Mutating a minibinder against the response regulator UvrY

The target is the response regulator UvrY from Salinivirgaceae.

Target sequence: MDLIRIVLVDDHKLLLSSMKVMLEKEDFIEVVGKAYNGKDFLEMMDNIEFDMVLMDIDMPGMNGIEAARGALSRRPDIKIITVSMFDDFDNYNQVIEAGVHGFVVKNAEIRELLEAIYSVWRNEKYFSPQLLENAIEYMSNRQDKSKVKYLLSKREMQVLKLISEGLSSNEIAANLDISPRTVEKHRDALLKKTKSKNAVTLAVFASKHGLLD

Starting minibinder: SEADKRFEKIAKKMAKVRDEISDAIDELDEIEDSLSEKEKKKNKKKKQKKSSLDPLYIYLMLKLAKSAKAGASEEELQKIFEQYLRDMKKTLQ

Predicted starting complex, target first:
């Protein structure tokens, strides 16, 4: 397994030192650089070899979104995971437009950060499931949960309903006229987005939010 | 309510576009087993670009709901839909 060379960018020096120690407990991760602002990171890029950067978007001066754009303009092959101290997604469209590969909240457990790193290394995108949970909470109320259905795709809703009826992936595939592999991809996406461990907890989630009507 | 009606009008348009993209991704997955290894790698890369659209969609749907509740006009809500289309187009290139 190849070594993942990571640069850390955050204006909090003690945090970066702690992150380096925690991340380097993984045999396949090496922190090859630290920068304390976006400008210094962009200057550093010319002088070190790295694969991935974990970048704080809330830095003073040049913000992390601007730094991400600059980095990808120079080196389109690097991977960028943005990190935020807040559950505030006001600039989320700019993060996506900049071509960032992942987004994580700073107070997430180290396990979530490692999942983001390994997912992005495999050329997958990683975005905090907190976004869906926040949207559900805002758009739902006790008397009207009808708007929550707009947060899931038509296919996800179909799969969710059939899972809740107790059908296996093969039975769902036959019912929807798609492959069992496609059903499992939608099932796994649902589990991840809803923070559900299995079909039972997913069905509970669906019932709680009025998705089975 | 009038806010709910304005929200629903735009939300349905956004959901239709999201579902068309989701269906296209499923179609690519169904074809994948018959493709050459080079073609499989190309389709996988395209699918990964499209997967970044789900968080964008959820964010803009939340923004639409907030704006409608705050009294935004139909024109203002239409701009959120147009933002989704621009961001989707840029992501897919």
């Amino acid at each position: 397994m190849d070594l993942i060379r990571i640069v850390l960018v955050d204006d909090h020096k003690l945090l970066l030192s702690s992150m380096k120690v925690m991340l380097e407990k993984e045999d396949f991760i090496e922190v090859v650089g630290k920068a304390y602002n976006g400008k210094d990171f962009l200057e550093m890029m010319d002088n070190i070899e790295f694969d991935m950067v974990l970048m704080d978007i809330d830095m003073p001066g040049m913000n992390g979104i601007e730094a991400a754009r600059g980095a990808l303009s120079r080196r389109p092959d690097i991977k960028i995971i943005t990190v935020s101290m807040f559950d505030d997604f006001d600039n989320y469209n700019q993060v996506i437009e900049a071509g960032v590969h992942g987004f994580v909240v700073k107070n997430a457990e180290i396990r979530e950060l490692l999942e983001a790193i390994y997912s992005v290394w495999r050329n997958e995108k990683y975005f905090s499931p907190q976004l869906l949970e926040n949207a559900i909470e805002y758009m739902s109320n006790r008397q009207d949960k009808s708007k929550v259905k707009y947060l899931l795709s038509k296919r996800e809703m179909q799969v969710l309903k059939l899972i809740s009826e107790g059908l296996s992936s093969n039975e769902i595939a036959a019912n929807l006229d798609i492959s069992p592999r496609t059903v499992e991809k939608h099932r796994d996406a649902l589990l991840k987005k809803t923070k559900s461990k299995n079909a039972v907890t997913l069905a509970v989630f669906a019932s709680k939010h009025g998705l089975l009507d | 309510s009038e806010a709910d009606k304005r929200f629903e009008k735009i939300a349905k348009k956004m959901a239709k576009v999201r579902d068309e993209i989701s269906d296209a991704i499923d179609e690519l997955d169904e074809i994948e087993d018959s493709l050459s290894e080079k073609e499989k790698k190309k389709n996988k890369k395209k699918k990964q670009k499209k997967s970044s659209l789900d968080p964008l969609y959820i964010y803009l749907m939340l923004k639409l709901a907030k704006s409608a509740k705050a009294g935004a006009s139909e024109e203002e809500l239409q701009k959120i839909f147009e933002q989704y289309l621009r961001d989707m187009k840029k992501t897919l290139q």

All structures and outcomes here are computed rather than measured, with effects on binding judged from models of the complex.

1. E8Q, in the binder's first helix, leaves predicted affinity about the same. Binder Glu8 only grazes target Ser146 and Tyr150, and Gln8 does likewise. Glutamine keeps the shape of glutamate without its charge, so that charge seems to contribute little here. The starting design remains the baseline, the best design so far.

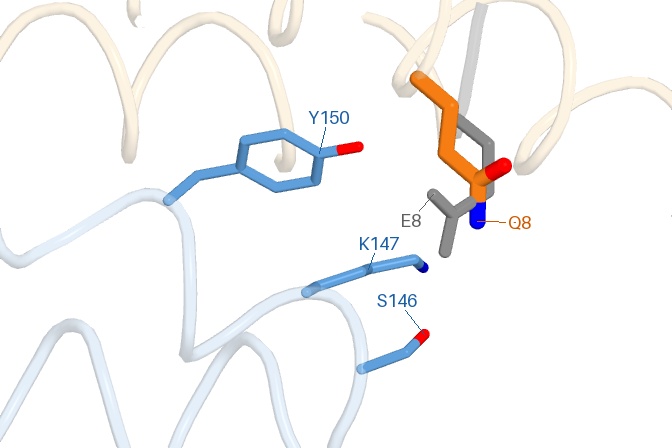
E8Q near target Ser146, Lys147 and Tyr150, with the old side chain in gray, the new one in orange and target residues in blue. In every panel, a dashed line is a polar contact in that particular model; a bond that most other predictions lack is treated as absent in the text.

2. Q48R, in the second helix, is favored by the calculation and becomes part of the baseline. Binder Gln48 brushes target Arg122 and Glu124, while Arg48 has no lasting partner, so local contacts do not explain the gain. The binder does settle differently: its Glu8 forms a salt bridge with target Lys147, its Ala15 meets target Tyr150, and its Arg18 hydrogen-bonds to the backbone of target Lys149. Other contacts are lost, but the benefit may come from this rearrangement.

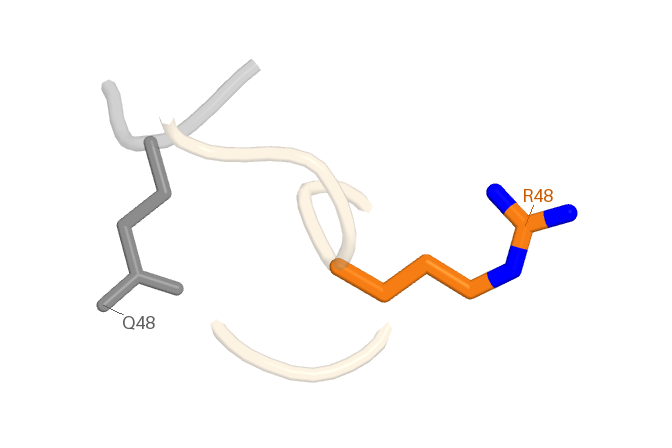
Q48R, with the old binder laid onto the new pose and no target residue near enough to draw.

3. K12H, in the first helix, is predicted to be tolerated, without improving on the baseline. Binder Lys12 lies against the ring of target Tyr150, whereas the shorter histidine only skims target Lys149 and Tyr150. Loosening this contact has no evident cost, suggesting that it is a minor one. Lys12 stays.

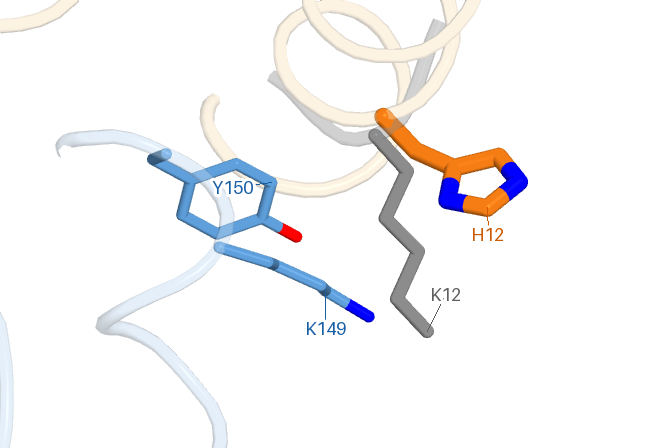
K12H beside target Lys149 and Tyr150.

4. K47R, K63Y and A65E, all in the second helix, are together computed to be unfavorable and are dropped. Binder positions 47 and 63 previously have no stable partners. Now Arg47 approaches the like charge of target Arg181, while Tyr63 rests on target Asn93 and Ile96 and hydrogen-bonds to Glu97. Binder Glu65 gains salt bridges with target Arg142 and Lys147, but loses alanine's contact with target Phe89 and puts a charge against Met139. Repulsion or the cost of partly burying a carboxylate could outweigh the new bonds, though neither is isolated.

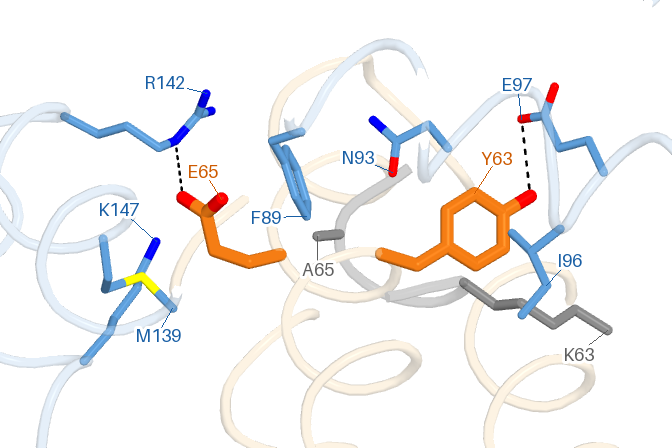
A65E and K63Y among target Phe89, Asn93, Ile96, Glu97, Met139, Arg142 and Lys147.

5. With R48Q, S51E and D54E in the second helix, the calculation finds essentially no change. Binder Gln48 lightly touches target Glu124, and Glu51 loses serine's faint contacts in that area. Binder Glu54 preserves the salt bridge that Asp54 makes with target Lys193, while escaping the nearby negative charge of target Glu156. That relief might offset the reversal of Q48R, but the effects cannot be separated. The baseline is kept.

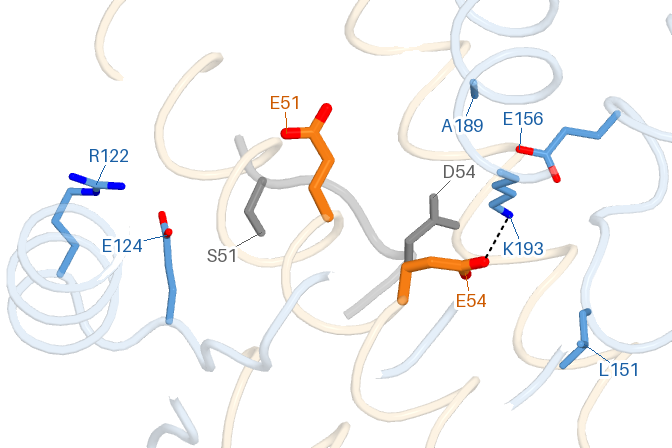
D54E and S51E with target Arg122, Glu124, Glu156 and Lys193.

6. The second-helix combination K49Y, A65I and K66R is computed to be neutral and is not carried forward. Binder position 49 has no settled contact as either residue. Binder Ile65 adds target Ala135 to alanine's contacts with Phe89 and Met139. Binder Arg66 retains lysine's salt bridge to target Glu97, reaches Phe89 and Tyr92, and hydrogen-bonds to Asn93. Losses elsewhere, including the bridge from binder Asp26 to target Arg155, may cancel these additions.

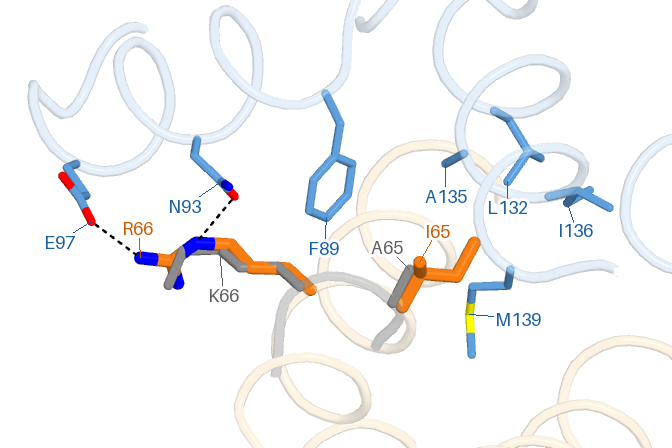
K66R and A65I with target Phe89, Asn93, Glu97, Ala135 and Met139.

7. E8L, in the first helix, is predicted to be tolerated but brings no gain. Binder Glu8 gives up its salt bridge to target Lys147, and the leucine leans on target Tyr150 instead. Binder Asp4 also loses its bridge to that lysine. Nonpolar contact with an aromatic ring appears to be a fair exchange for these charge pairs, and the baseline keeps Glu8.

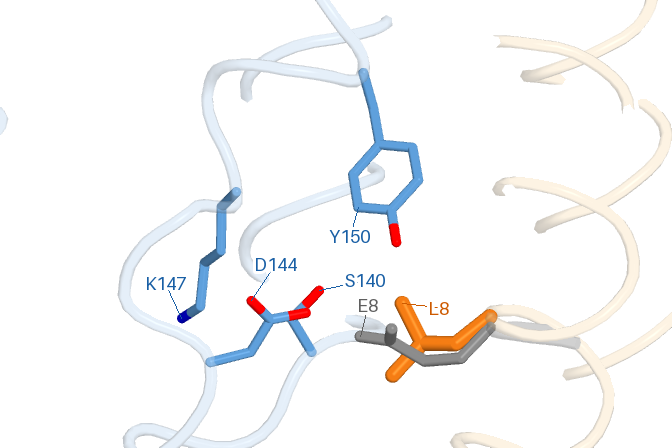
E8L near target Ser140, Asp144, Lys147 and Tyr150.

8. With E30D in the first helix, predicted affinity decreases. Binder Glu30 lies along target loop residues Ile178 and Ser179, hydrogen-bonding to the Ser179 backbone and to the side chains of Ser179 and Thr182. Aspartate keeps the side-chain bonds but loses the backbone bond and the packing, and the binder shifts. Since the charge is the same and the side chain is one methylene shorter, reach probably matters here. Glu30 is retained.

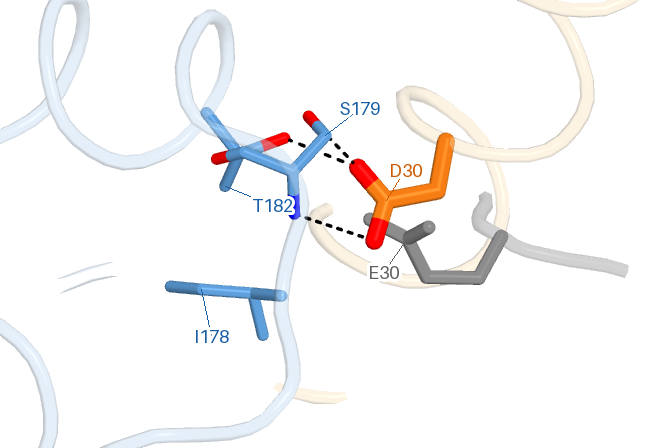
E30D facing target Ile178, Ser179 and Thr182.

9. D4Y, F7M and D19N, all in the first helix, are strongly disfavored by the calculation and discarded. In the baseline, binder Asp4 pairs with target Lys147, binder Phe7 sits against target Met139, and binder Asp19 contacts target Lys154 and hydrogen-bonds to its backbone. The variant cannot be placed reliably on the target, so its contacts are unknown. Removing negative charges near target lysines, along with an aromatic ring, plausibly disturbs several attachments, but no single mutation can be blamed.

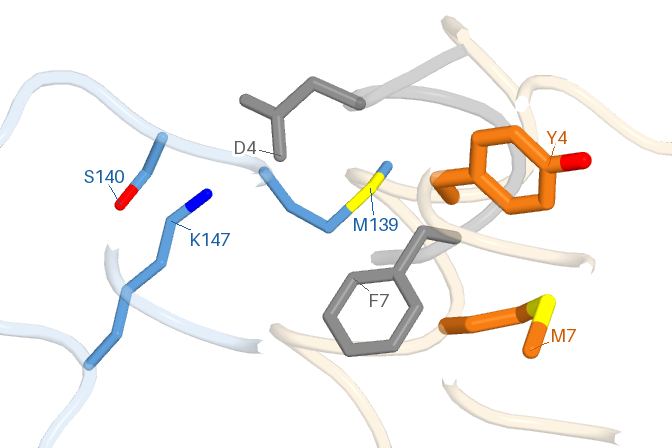
F7M and D4Y near target Met139, Ser140 and Lys147, with the variant laid onto the earlier design's pose.

10. I58M, in the second helix, is predicted to be damaging. Binder Ile58 nestles against target Phe127, Pro129 and Leu132. In a shifted pose, Met58 still touches target Leu132 but otherwise meets Leu151 and Lys193. Both side chains are hydrophobic, so the difference may lie in shape: branched isoleucine could fit this patch better than the longer, more flexible methionine. Ile58 stays.

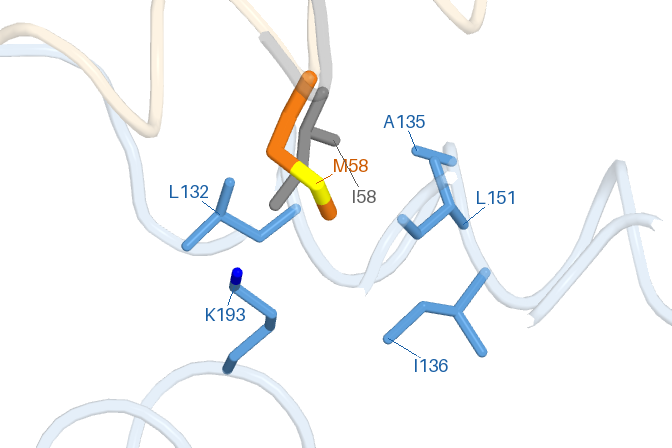
I58M near target Leu132, Leu151 and Lys193, with the old binder laid onto the new pose.

11. E8N and A11V in the first helix, joined by Y59F in the second, are computed to be unfavorable. Binder Asn8 touches target Lys147 without glutamate's salt bridge, and binder Val11 meets target Tyr150 as alanine does. As the pose changes, the ring at binder position 59 moves from target Lys125 and Phe127 to Phe89, Tyr92, Asn93 and Ile96. Because E8L loses the same bridge harmlessly, the bulk at 11 or the missing hydroxyl at 59 seems a likelier cause. None of the mutations is kept.

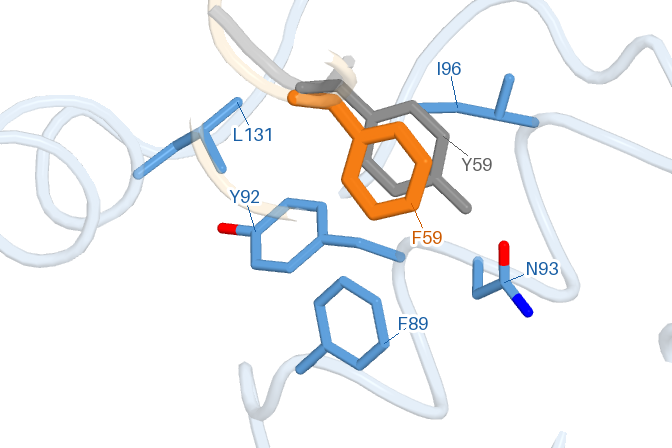
Y59F among target Phe89, Tyr92, Asn93 and Ile96, with the old binder laid onto the new pose.

12. D26K reverses a charge in the first helix, and predicted affinity decreases sharply. Binder Asp26 forms salt bridges with target Arg155 and Lys185, touches Thr182 and hydrogen-bonds to His186. No trustworthy arrangement of the complex emerges with Lys26. The likely reason is that a positive side chain in this basic site turns attraction into repulsion. The baseline keeps Asp26.

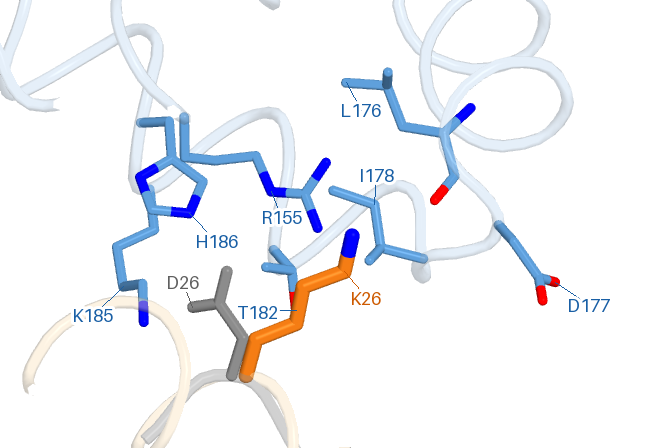
D26K near target Arg155, Thr182, Lys185 and His186, with the variant laid onto the earlier design's pose.

13. D54E, L60Y and K63Y, in the second helix, are predicted to be advantageous and join Q48R in the baseline. Binder Glu54 again holds target Lys193 while avoiding Glu156. Binder Leu60 and Lys63 have no consistent partners, but in the shifted pose Tyr60 reaches target Ile96, and Tyr63 covers target Phe89 and Asn93 and hydrogen-bonds to the latter. Tyrosine's ring and hydroxyl plausibly suit this partly nonpolar, partly polar surface. The credit belongs to the set, since D54E and K63Y also occur in variants that bring no gain and L60Y is not tested alone.

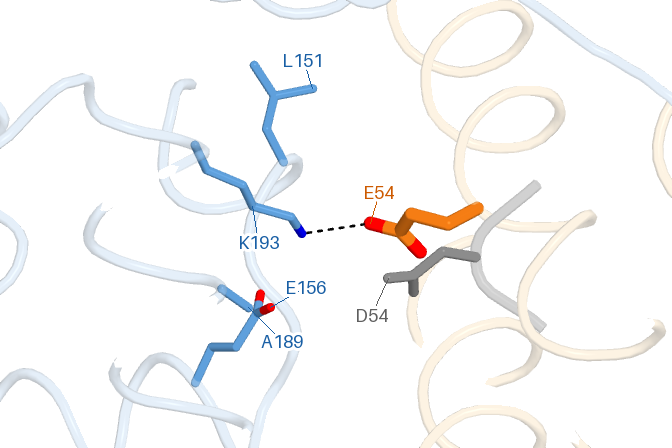
D54E with target Leu151, Glu156, Ala189 and Lys193.

14. E8F and D29L in the first helix, with Y59A in the second, are computed to be highly unfavorable and are rejected. Binder Phe8 extends glutamate's contact with target Tyr150 to Ser146 and Lys147. Binder Leu29, however, loses aspartate's salt bridge to target Lys185 and a backbone hydrogen bond to target Arg181. Binder Ala59 touches target Phe127 and bonds through its backbone to Tyr92, but gives up tyrosine's broad packing on target Phe89, Tyr92, Asn93 and Ile96. The losses at 29 and 59 are the probable causes, in unknown proportion.

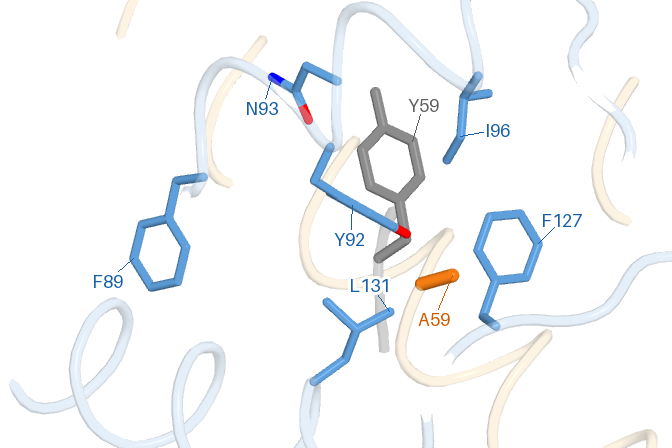
Y59A among target Phe89, Tyr92, Asn93, Ile96 and Phe127.

15. D87E, in the third helix, makes no appreciable difference to predicted affinity. Binder Asp87 is only just in contact with target Ile96, while the longer Glu87 reaches target Lys125 to form a salt bridge. Such a pair may gain little over the interactions both charges can make with water. Asp87 remains.

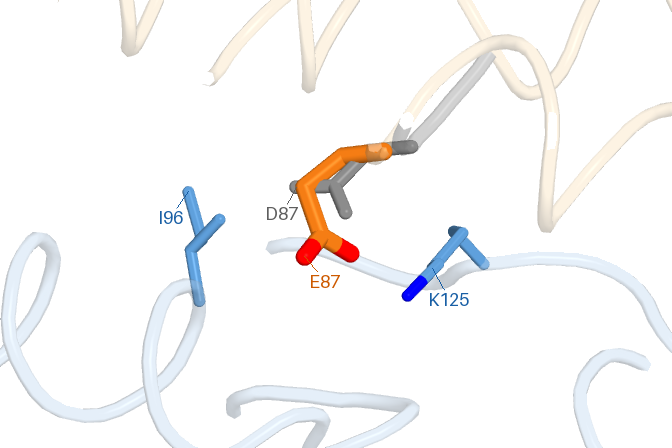
D87E beside target Ile96 and Lys125.

16. L28S, in the first helix, is disfavored by the calculation and is not adopted. Neither side chain engages the target consistently, so direct contacts offer no explanation. Elsewhere, binder Arg18 loses its hydrogen bond to the backbone of target Tyr150, and binder Tyr59 leaves target Phe89. Serine is small, polar and a poorer helix former than leucine, so it may weaken the fold that positions these residues.

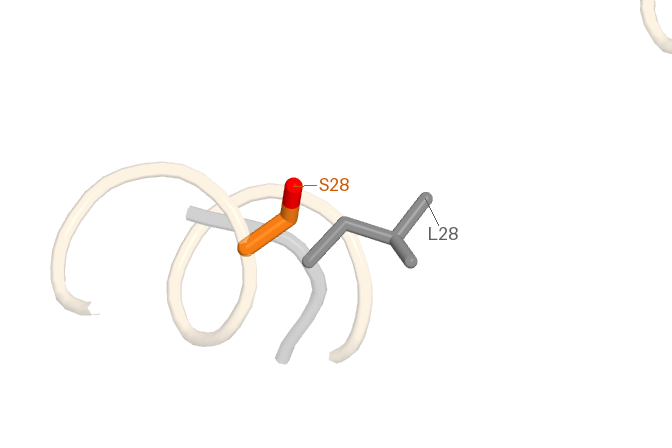
L28S, with no target residue close enough to be shown.

The best design overall carries Q48R, D54E, L60Y and K63Y. It is favored over the starting design by the calculation, and its interface is predicted with confidence.

Final sequence: SEADKRFEKIAKKMAKVRDEISDAIDELDEIEDSLSEKEKKKNKKKKRKKSSLEPLYIYYMLYLAKSAKAGASEEELQKIFEQYLRDMKKTLQ

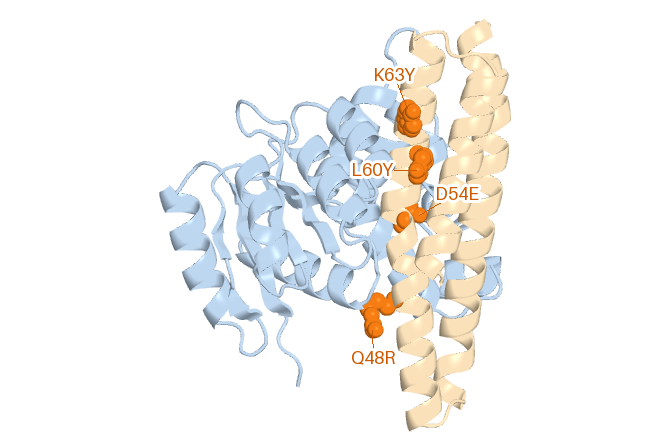
The whole final complex, with the target in pale blue, the binder in pale orange and side chains that differ from the start as orange spheres.

Against this target, the predictions favor acidic side chains along the first helix, facing target Arg155, Arg181 and Lys185 and the loop at Ser179. Single mutations support a negative charge at binder position 26 and the full reach of glutamate at 30. Binder Asp19 and Asp29 extend this polar strip, and Phe7 covers target Met139 and Tyr150, although each is changed only in combination.

On the second helix, the predictions favor branched, hydrophobic Ile58 against target Leu131, Leu132 and Leu151, and tyrosines at 59, 60 and 63 over the target patch of Phe89, Tyr92, Asn93 and Ile96. Binder Glu54 pairs with target Lys193 while staying clear of Glu156. The evidence for the tyrosines and Glu54 comes from grouped mutations, whereas binder Arg48 is favored on its own, for reasons its contacts leave unclear.

Binder positions 8, 12 and 87 accept the single substitutions tried. The predictions argue against a positive charge at 26, a shorter acid at 30, methionine at 58, stripping away the acid at 29 together with the ring at 59, and replacing Leu28 with serine, even though that leucine has no steady partner on the target.